Editing a minibinder against a phage tail assembly protein

A tyrosine stood out from one helix of the target, a phage tail assembly protein from Xanthomonadaceae, offering a broad aromatic face to an 86-residue minibinder.

Target sequence: MTNPIPTAPPLFDSSLFVSPDVQTRQVSLPDGKEHTFYIREQQAGVVRAFAVGQQSDDPEKQSESMARLIAKAICTEDGKPALTLEQARNLKISVQYALAAAISGVHSYQGNVSSPSEAPESGSDTPSL

Starting binder: MSERERAVERTLRLIERVGRRAIDFLEEFRRHGIEVSRSAAEFAVFAFRIVVSDEIRDNAELLTDEDLEEFARRMGEAAEEIRSLA

Predicted starting complex, target first:
Amino acid sequence: MTNPIPTAPPLFDSSLFVSPDVQTRQVSLPDGKEHTFYIREQQAGVVRAFAVGQQSDDPEKQSESMARLIAKAICTEDGKPALTLEQARNLKISVQYALAAAISGVHSYQGNVSSPSEAPESGSDTPSL
Amino acid sequence: MSERERAVERTLRLIERVGRRAIDFLEEFRRHGIEVSRSAAEFAVFAFRIVVSDEIRDNAELLTDEDLEEFARRMGEAAEEIRSLA
């Protein structure tokens, strides 16, 4: 269950929070065809678990973290689960990477949608939201 | 070697290892005929920073300001390398 879009507190506008919206993406798969997928932005804890698994020396943990990300992020048009974890594990590896690329694309920071000259990058703030 | 020196060495090795894995993740896109977008590269940078920041936070009491400055420099270099794949 995704969090509802919170009412923006005085210090934060709504764009700083994970969106509950289902995003539509066209994904070119290794079969040479474009497929439509529905993707939801994931909370930082899910992204963190993926990052930790990918850095593991254990190939099974690397593979599992990929499958978990896919199973959590890929959904139906209505935002309901589209794949079980077992189905995500059984995807061809080339399909997993195509989906991972699409999933990463919905996690763009809000600076990508605003003027680039107004968002200086600073290394001193790392919000944990 | 002191406890601080061990933490610094462990953190530097982690930056290198996790940075390499972020690059390898994005290079797998290319091996599968997938263009590396700016969003994918920024996702990989974000994931890299999460993992390294956790290690730094877990050792914060042992680390000096000079240690943190070196980590920030190394992380910035790694992030730019990751971004260069886009």

All structures and outcomes here were computed predictions, and none was measured at the bench.

In the starting model, binder helix 1 gathered Phe25, Glu28, Phe29 and His32 around that tyrosine, target Tyr97, while Arg17 and Arg21 faced the polar edge formed by target Gln55 and Asp57. Binder helix 2 laid Phe43 against target Val47, Phe50, Ser104 and His107.

The first mutant, p.Phe25Met + p.Glu28Phe, greatly reduced predicted binding. Binder Phe25 had nestled among target Phe50, Met66, Tyr97 and Ala100, with binder Glu28 beside the tyrosine. The mutant could not be placed reliably. Flexible methionine may have replaced the ring poorly, though either edit could have been responsible.

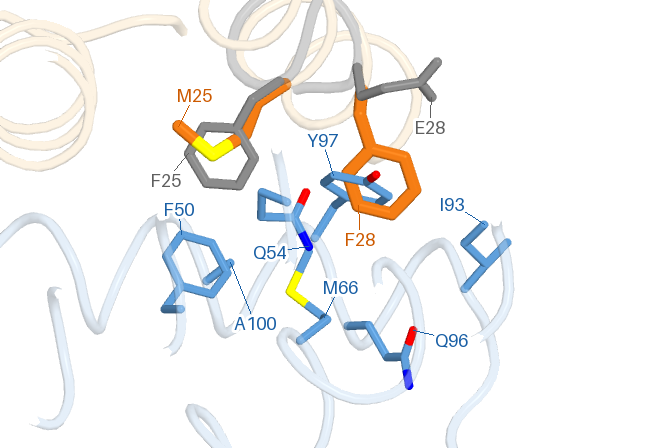
Edits p.Phe25Met + p.Glu28Phe overlaid on the earlier pose, with old side chains gray, new ones orange and target residues, including Phe50 and Tyr97, blue. The close-ups each come from a single predicted structure, whose polar contacts are dashed; the text counts only contacts that most of the models share.

With p.Arg17Lys + p.Glu28Met, predicted affinity increased. Binder Arg17 had hydrogen-bonded to the backbone of target Gln55, whereas lysine formed a salt bridge with target Asp57. Binder Met28 still lay against target Tyr97, plausibly suiting the ring better than a carboxylate did. Both edits were carried forward in the current lead.

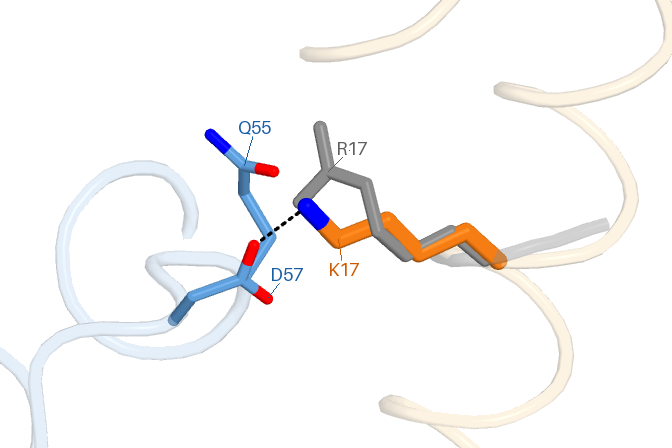
Edit p.Arg17Lys beside target Gln55 and Asp57.

The helix 2 pair p.Ala40Ser + p.Phe46Met was predicted to be harmless but was not kept. Binder Ser40 turned a marginal contact with target Ser104 into a hydrogen bond, while Met46 largely gave up the ring's packing against target Val47 and Tyr109. A gain and a loss may have cancelled.

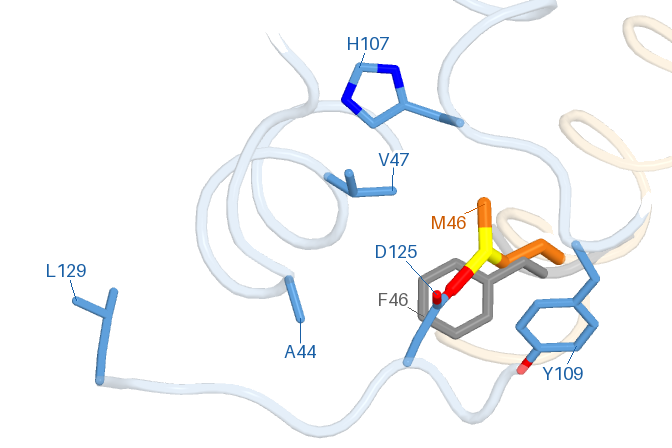
Edit p.Phe46Met near target Val47, His107 and Tyr109.

Predicted binding was unchanged by p.Leu14Arg + p.Phe46Val. Binder position 14 only grazed target Gln55 with either side chain, and valine at 46 made no lasting contact. The binder shifted, but the ring at 46 appeared dispensable. The current lead stayed.

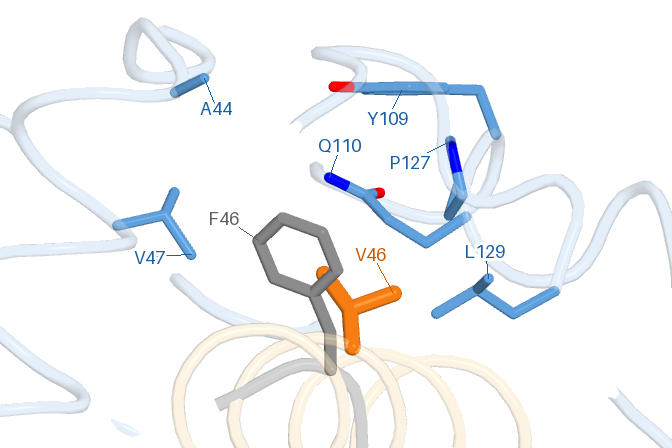
Edit p.Phe46Val near target Val47 and Tyr109.

Mutant p.Lys17Asn + p.Arg21Ser was predicted to be tolerated, without displacing the current lead. Both binder positions lost their salt bridges to target Asp57, but Ser21 hydrogen-bonded to the backbone of target Gln54 and Gln55. This edge apparently accepted neutral hydrogen bonds in place of charge pairs.

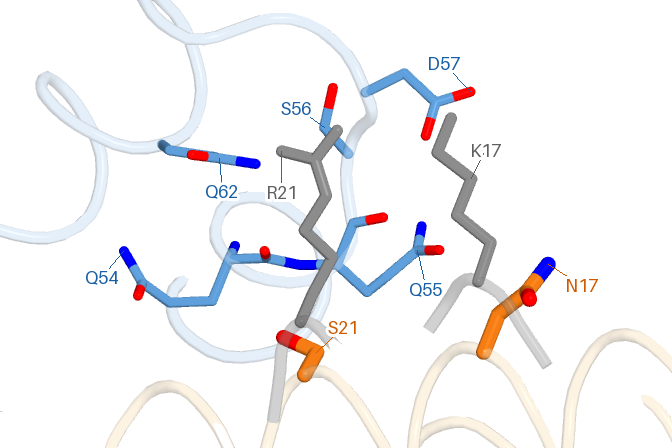
Edits p.Lys17Asn + p.Arg21Ser facing target Gln54, Gln55 and Asp57.

For p.Phe25Ile + p.Ala47Leu, predicted affinity decreased sharply. Binder Ile25 touched target Gln54 instead of the hydrophobic cluster that had held the ring. Binder Leu47 kept target Ala51 and added target Phe50, but packing was lost elsewhere on both interface helices. The vacated cluster was a plausible cause.

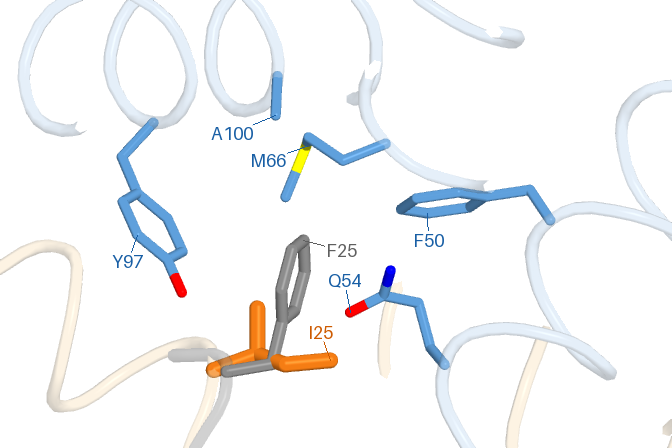
Edit p.Phe25Ile among target Phe50, Gln54, Met66 and Tyr97.

Combining p.Phe25Val + p.Val51Lys was predicted to be very damaging, and no dependable arrangement emerged. Valine was probably too short to span target Phe50 and Tyr97, while lysine brought a charge to where binder Val51 had met the nonpolar target Ala51.

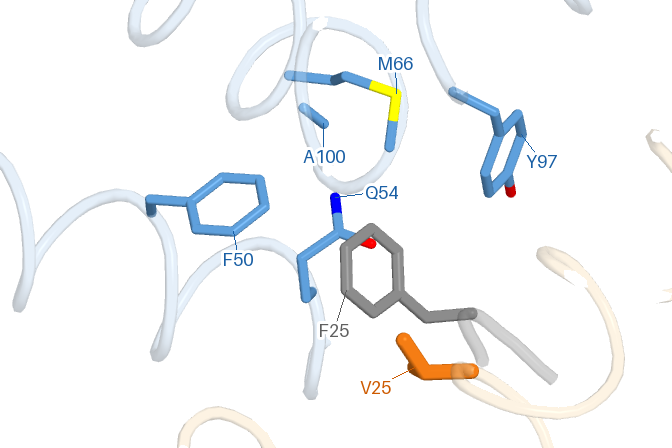
Edit p.Phe25Val with target Phe50, Met66, Tyr97 and Ala100.

Mutant p.Phe43Gly + p.Ala47Tyr severely reduced predicted binding and left the binder's position uncertain. Glycine removed a ring that had touched target Val47, Phe50, Ser104, His107 and Tyr109, and may also have loosened the helix. Tyrosine could have crowded target Ala51, where alanine had fitted.

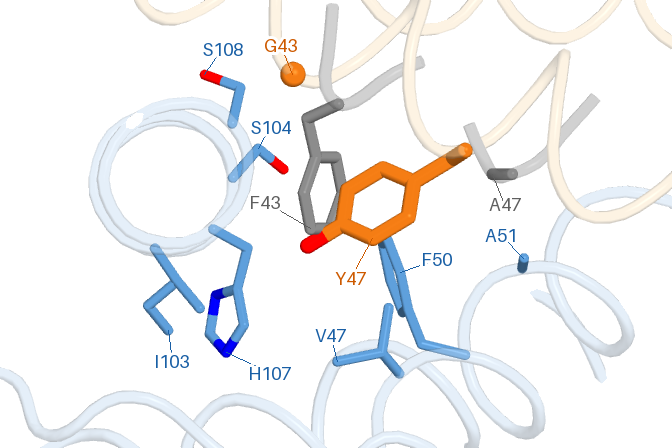
Edits p.Phe43Gly + p.Ala47Tyr near target Val47, Phe50, Ala51 and His107.

The pair p.Phe29Val + p.Ala40Lys was predicted to be highly harmful. Binder Phe29 had covered target Tyr97, Ala100 and Ala101, but valine reached only the last. Binder Lys40 leaned on that same alanine, and the binder moved. A short, branched side chain seemed unable to cover this stretch of helix.

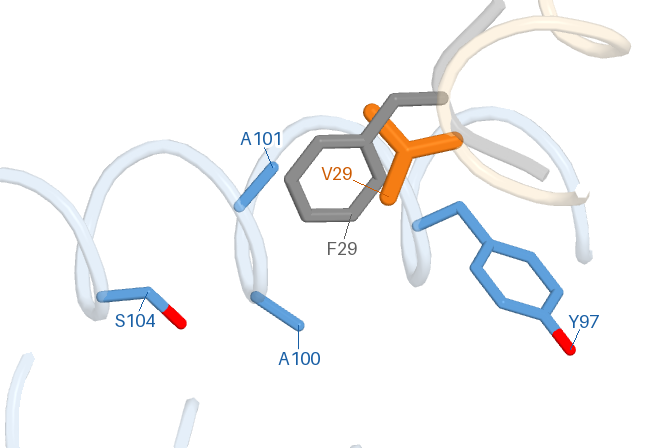
Edit p.Phe29Val opposite target Tyr97, Ala100 and Ala101.

Predicted affinity decreased steeply with p.Lys17Arg + p.Phe43Tyr. The restored arginine lost the salt bridge to target Asp57. Binder Tyr43 hydrogen-bonded to the backbone of target Ala51 but left target Val47, Ser104 and His107. Since losing the bridge had been tolerated before, the likelier trouble was a hydroxyl that repositioned the ring.

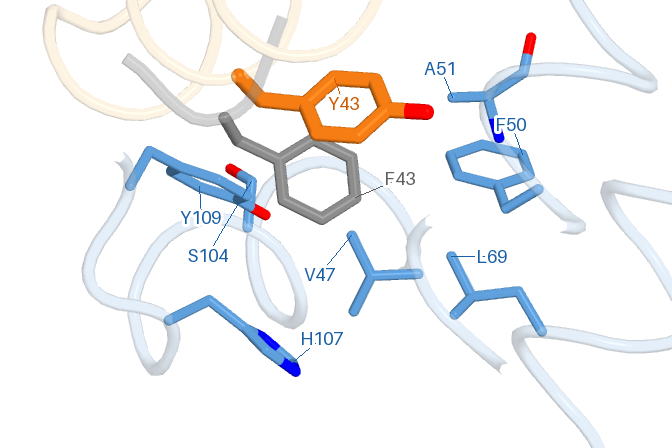
Edit p.Phe43Tyr among target Val47, Phe50, Ala51 and Tyr109.

Mutant p.Met28Glu + p.Phe46Gly reduced predicted binding. Glutamate still touched target Tyr97, while glycine lost target Val47 and merely brushed target Tyr109. Smaller residues had been accepted at binder position 46, so the cost may have come from glycine's flexibility or from returning a charge to the tyrosine's side.

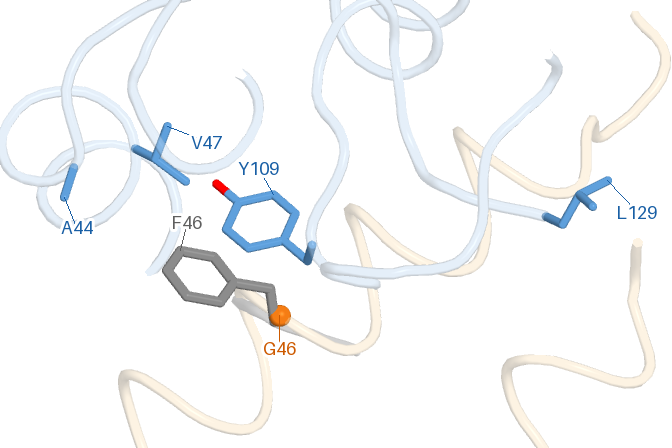
Edit p.Phe46Gly beside target Val47 and Tyr109.

Together, p.Phe29Ile + p.Phe43Met were predicted to be strongly damaging. Binder Ile29 held target Tyr97 but lost target Ala100 and Ala101, and binder Met43 no longer reached target His107 or Tyr109. Both replacements were hydrophobic, which suggested that shape and reach mattered as well.

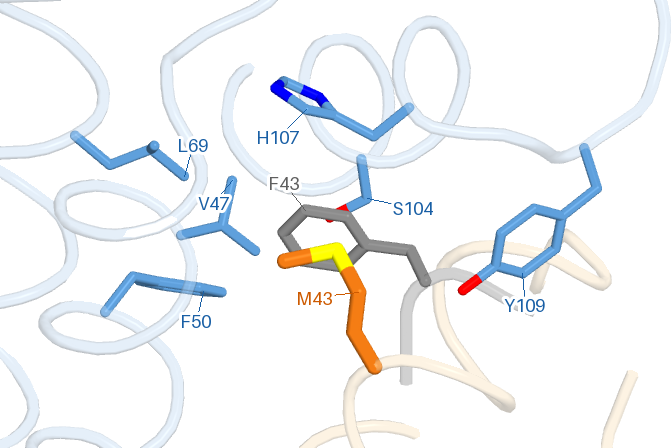
Edit p.Phe43Met with target Val47, Phe50, Ser104 and His107.

With p.Phe29Leu + p.Val51Met, predicted binding was reduced. Binder Leu29 retained target Tyr97 and Ala101 but not Ala100, while binder Met51 extended from target Ala51 to Val52 and Gln55. The setback was milder than in earlier mutants at 29, perhaps because leucine mimicked the ring better, although the partner edits differed.

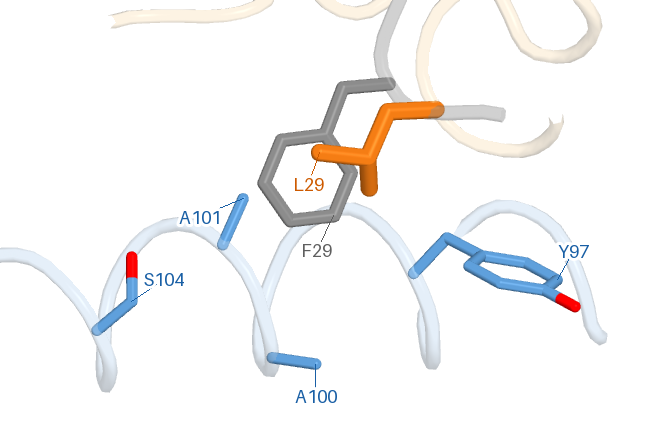
Edit p.Phe29Leu against target Tyr97, Ala100 and Ala101.

Mutant p.Ile34Lys + p.Asp54Asn was predicted to be very harmful, yielding no trustworthy complex. Ile34, in a binder loop, had rested on target Tyr97 and Ala98, and binder Asp54 had paired with target Arg48. Charging the first site or neutralizing the second could each explain the loss.

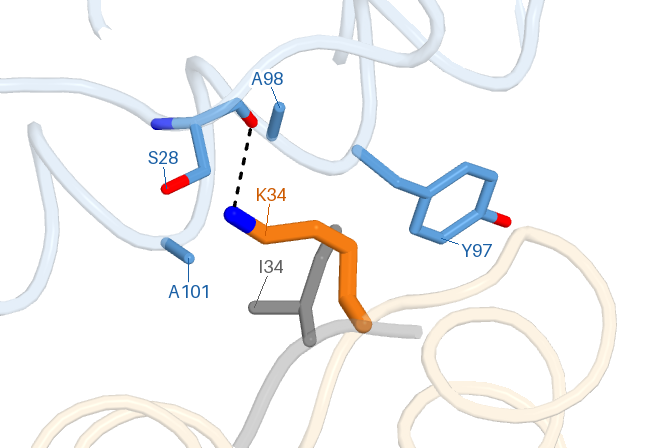
Edit p.Ile34Lys near target Tyr97, Ala98 and Ala101.

After p.Lys17Tyr + p.His32Phe, predicted affinity decreased greatly. Binder Phe32 added target Ile93 to histidine's contacts with target Ser94 and Tyr97. However, the binder shifted, its salt bridges to target Asp57 broke, and its Phe25 and Phe29 slipped off target Ala100. A local gain seemed to come at the expense of the wider fit.

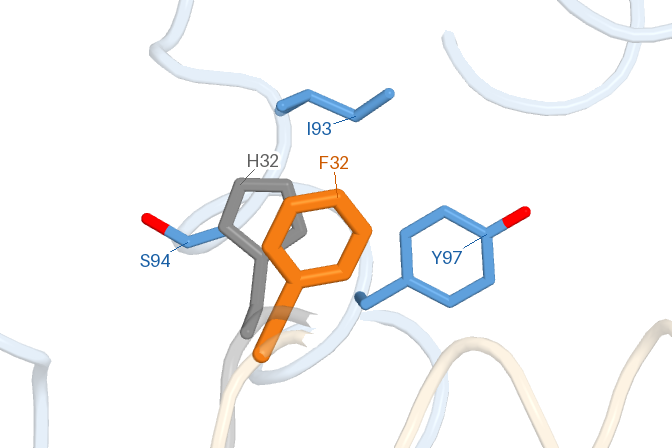
Edit p.His32Phe beside target Ile93, Ser94 and Tyr97.

The pair p.Ala47Leu + p.Ala79Lys was predicted to be advantageous, and this mutant became the current lead. Alanine at binder position 47 had touched only target Ala51, whereas leucine also reached target Phe50. Lys79, on binder helix 3, made no stable target contact, so added hydrophobic packing was the likelier, though unproven, explanation. The earlier loss with this same leucine thus probably stemmed from its partner, p.Phe25Ile.

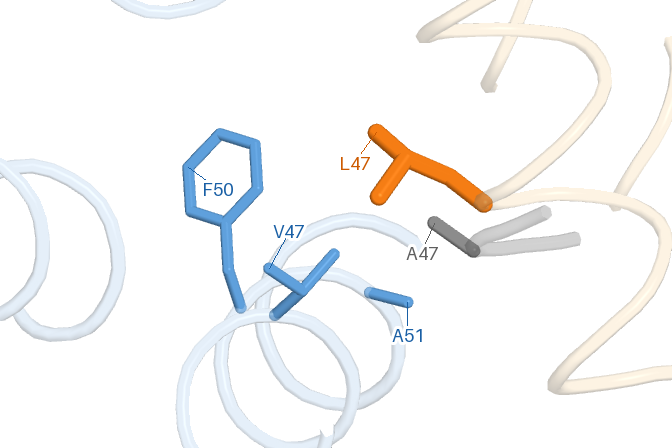
Edit p.Ala47Leu with target Val47, Phe50 and Ala51.

Mutant p.Ser53Asn + p.Gly76Arg left predicted binding unchanged and was set aside. Neither original residue had engaged the target. Binder Arg76 still did not, and Asn53 reached target Leu129, a chain end perhaps too mobile to offer much.

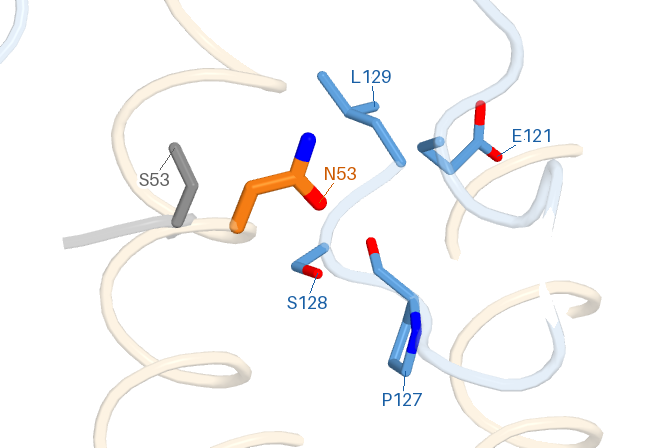
Edit p.Ser53Asn near target Pro127, Ser128 and Leu129.

Predicted binding was drastically reduced by p.Arg21Leu + p.Phe29Glu, with no convincing placement of the binder. Leucine could not reproduce arginine's salt bridge to target Asp57. Glutamate offered a charge to target Tyr97, Ala100 and Ala101, a largely nonpolar surface where burying it would probably be costly.

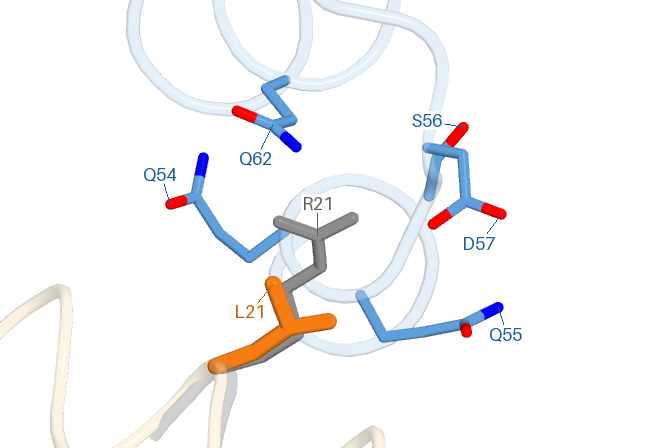
Edit p.Arg21Leu overlaid on the earlier pose, near target Gln55 and Asp57.

Mutant p.Glu42Leu + p.Leu68Gln was predicted to be tolerated but was not adopted. Binder position 42 lost its contact with Val113 in a target loop, suggesting that it contributed little. Position 68 on binder helix 3 had no persistent target contact before or after.

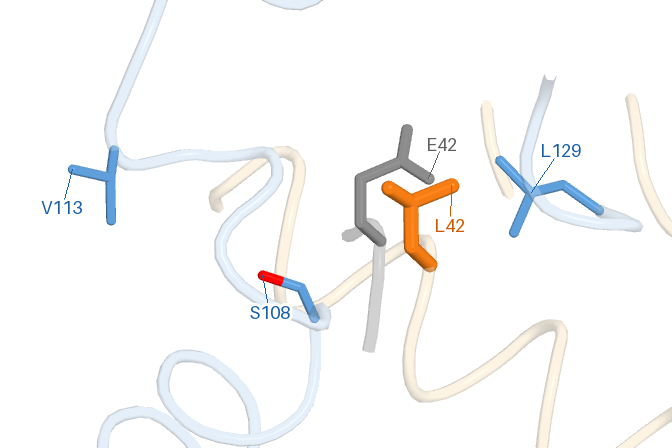
Edit p.Glu42Leu near target Ser108, Val113 and Leu129.

The best design overall carried p.Arg17Lys + p.Glu28Met + p.Ala47Leu + p.Ala79Lys. Its interface was confidently modelled, and its predicted binding was greatly improved over the start.

Final binder: MSERERAVERTLRLIEKVGRRAIDFLEMFRRHGIEVSRSAAEFAVFLFRIVVSDEIRDNAELLTDEDLEEFARRMGEAKEEIRSLA

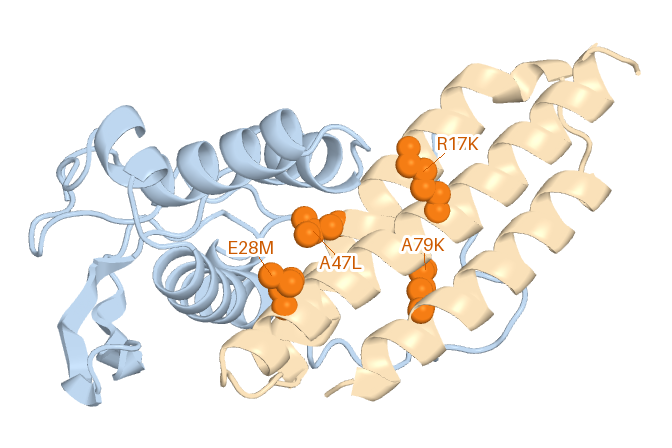
The final complex, with the target pale blue, the binder pale orange and side chains that differ from the start as orange spheres.

The predictions favored a binder built around Phe25, between target Phe50 and Tyr97; Phe29, across target Tyr97, Ala100 and Ala101; and Phe43, against target Val47, Phe50, Ser104 and His107. Every mutant that replaced one of these rings had lower predicted affinity, although each carried a second edit. Around that core, they favored nonpolar binder side chains: methionine at 28 and isoleucine at 34 beside target Tyr97, and leucine at 47 over target Phe50 and Ala51.

At the edges, the models suited positive or hydrogen-bonding residues at binder positions 17 and 21, near target Gln55 and Asp57, and supported keeping binder Asp54 opposite target Arg48. Binder positions 14, 42, 46 and 53 allowed some variation. The predictions argued against shortening the core rings or adding a hydroxyl at 43 and, less certainly, against glycine in helix 2 and charges facing the target's nonpolar surface.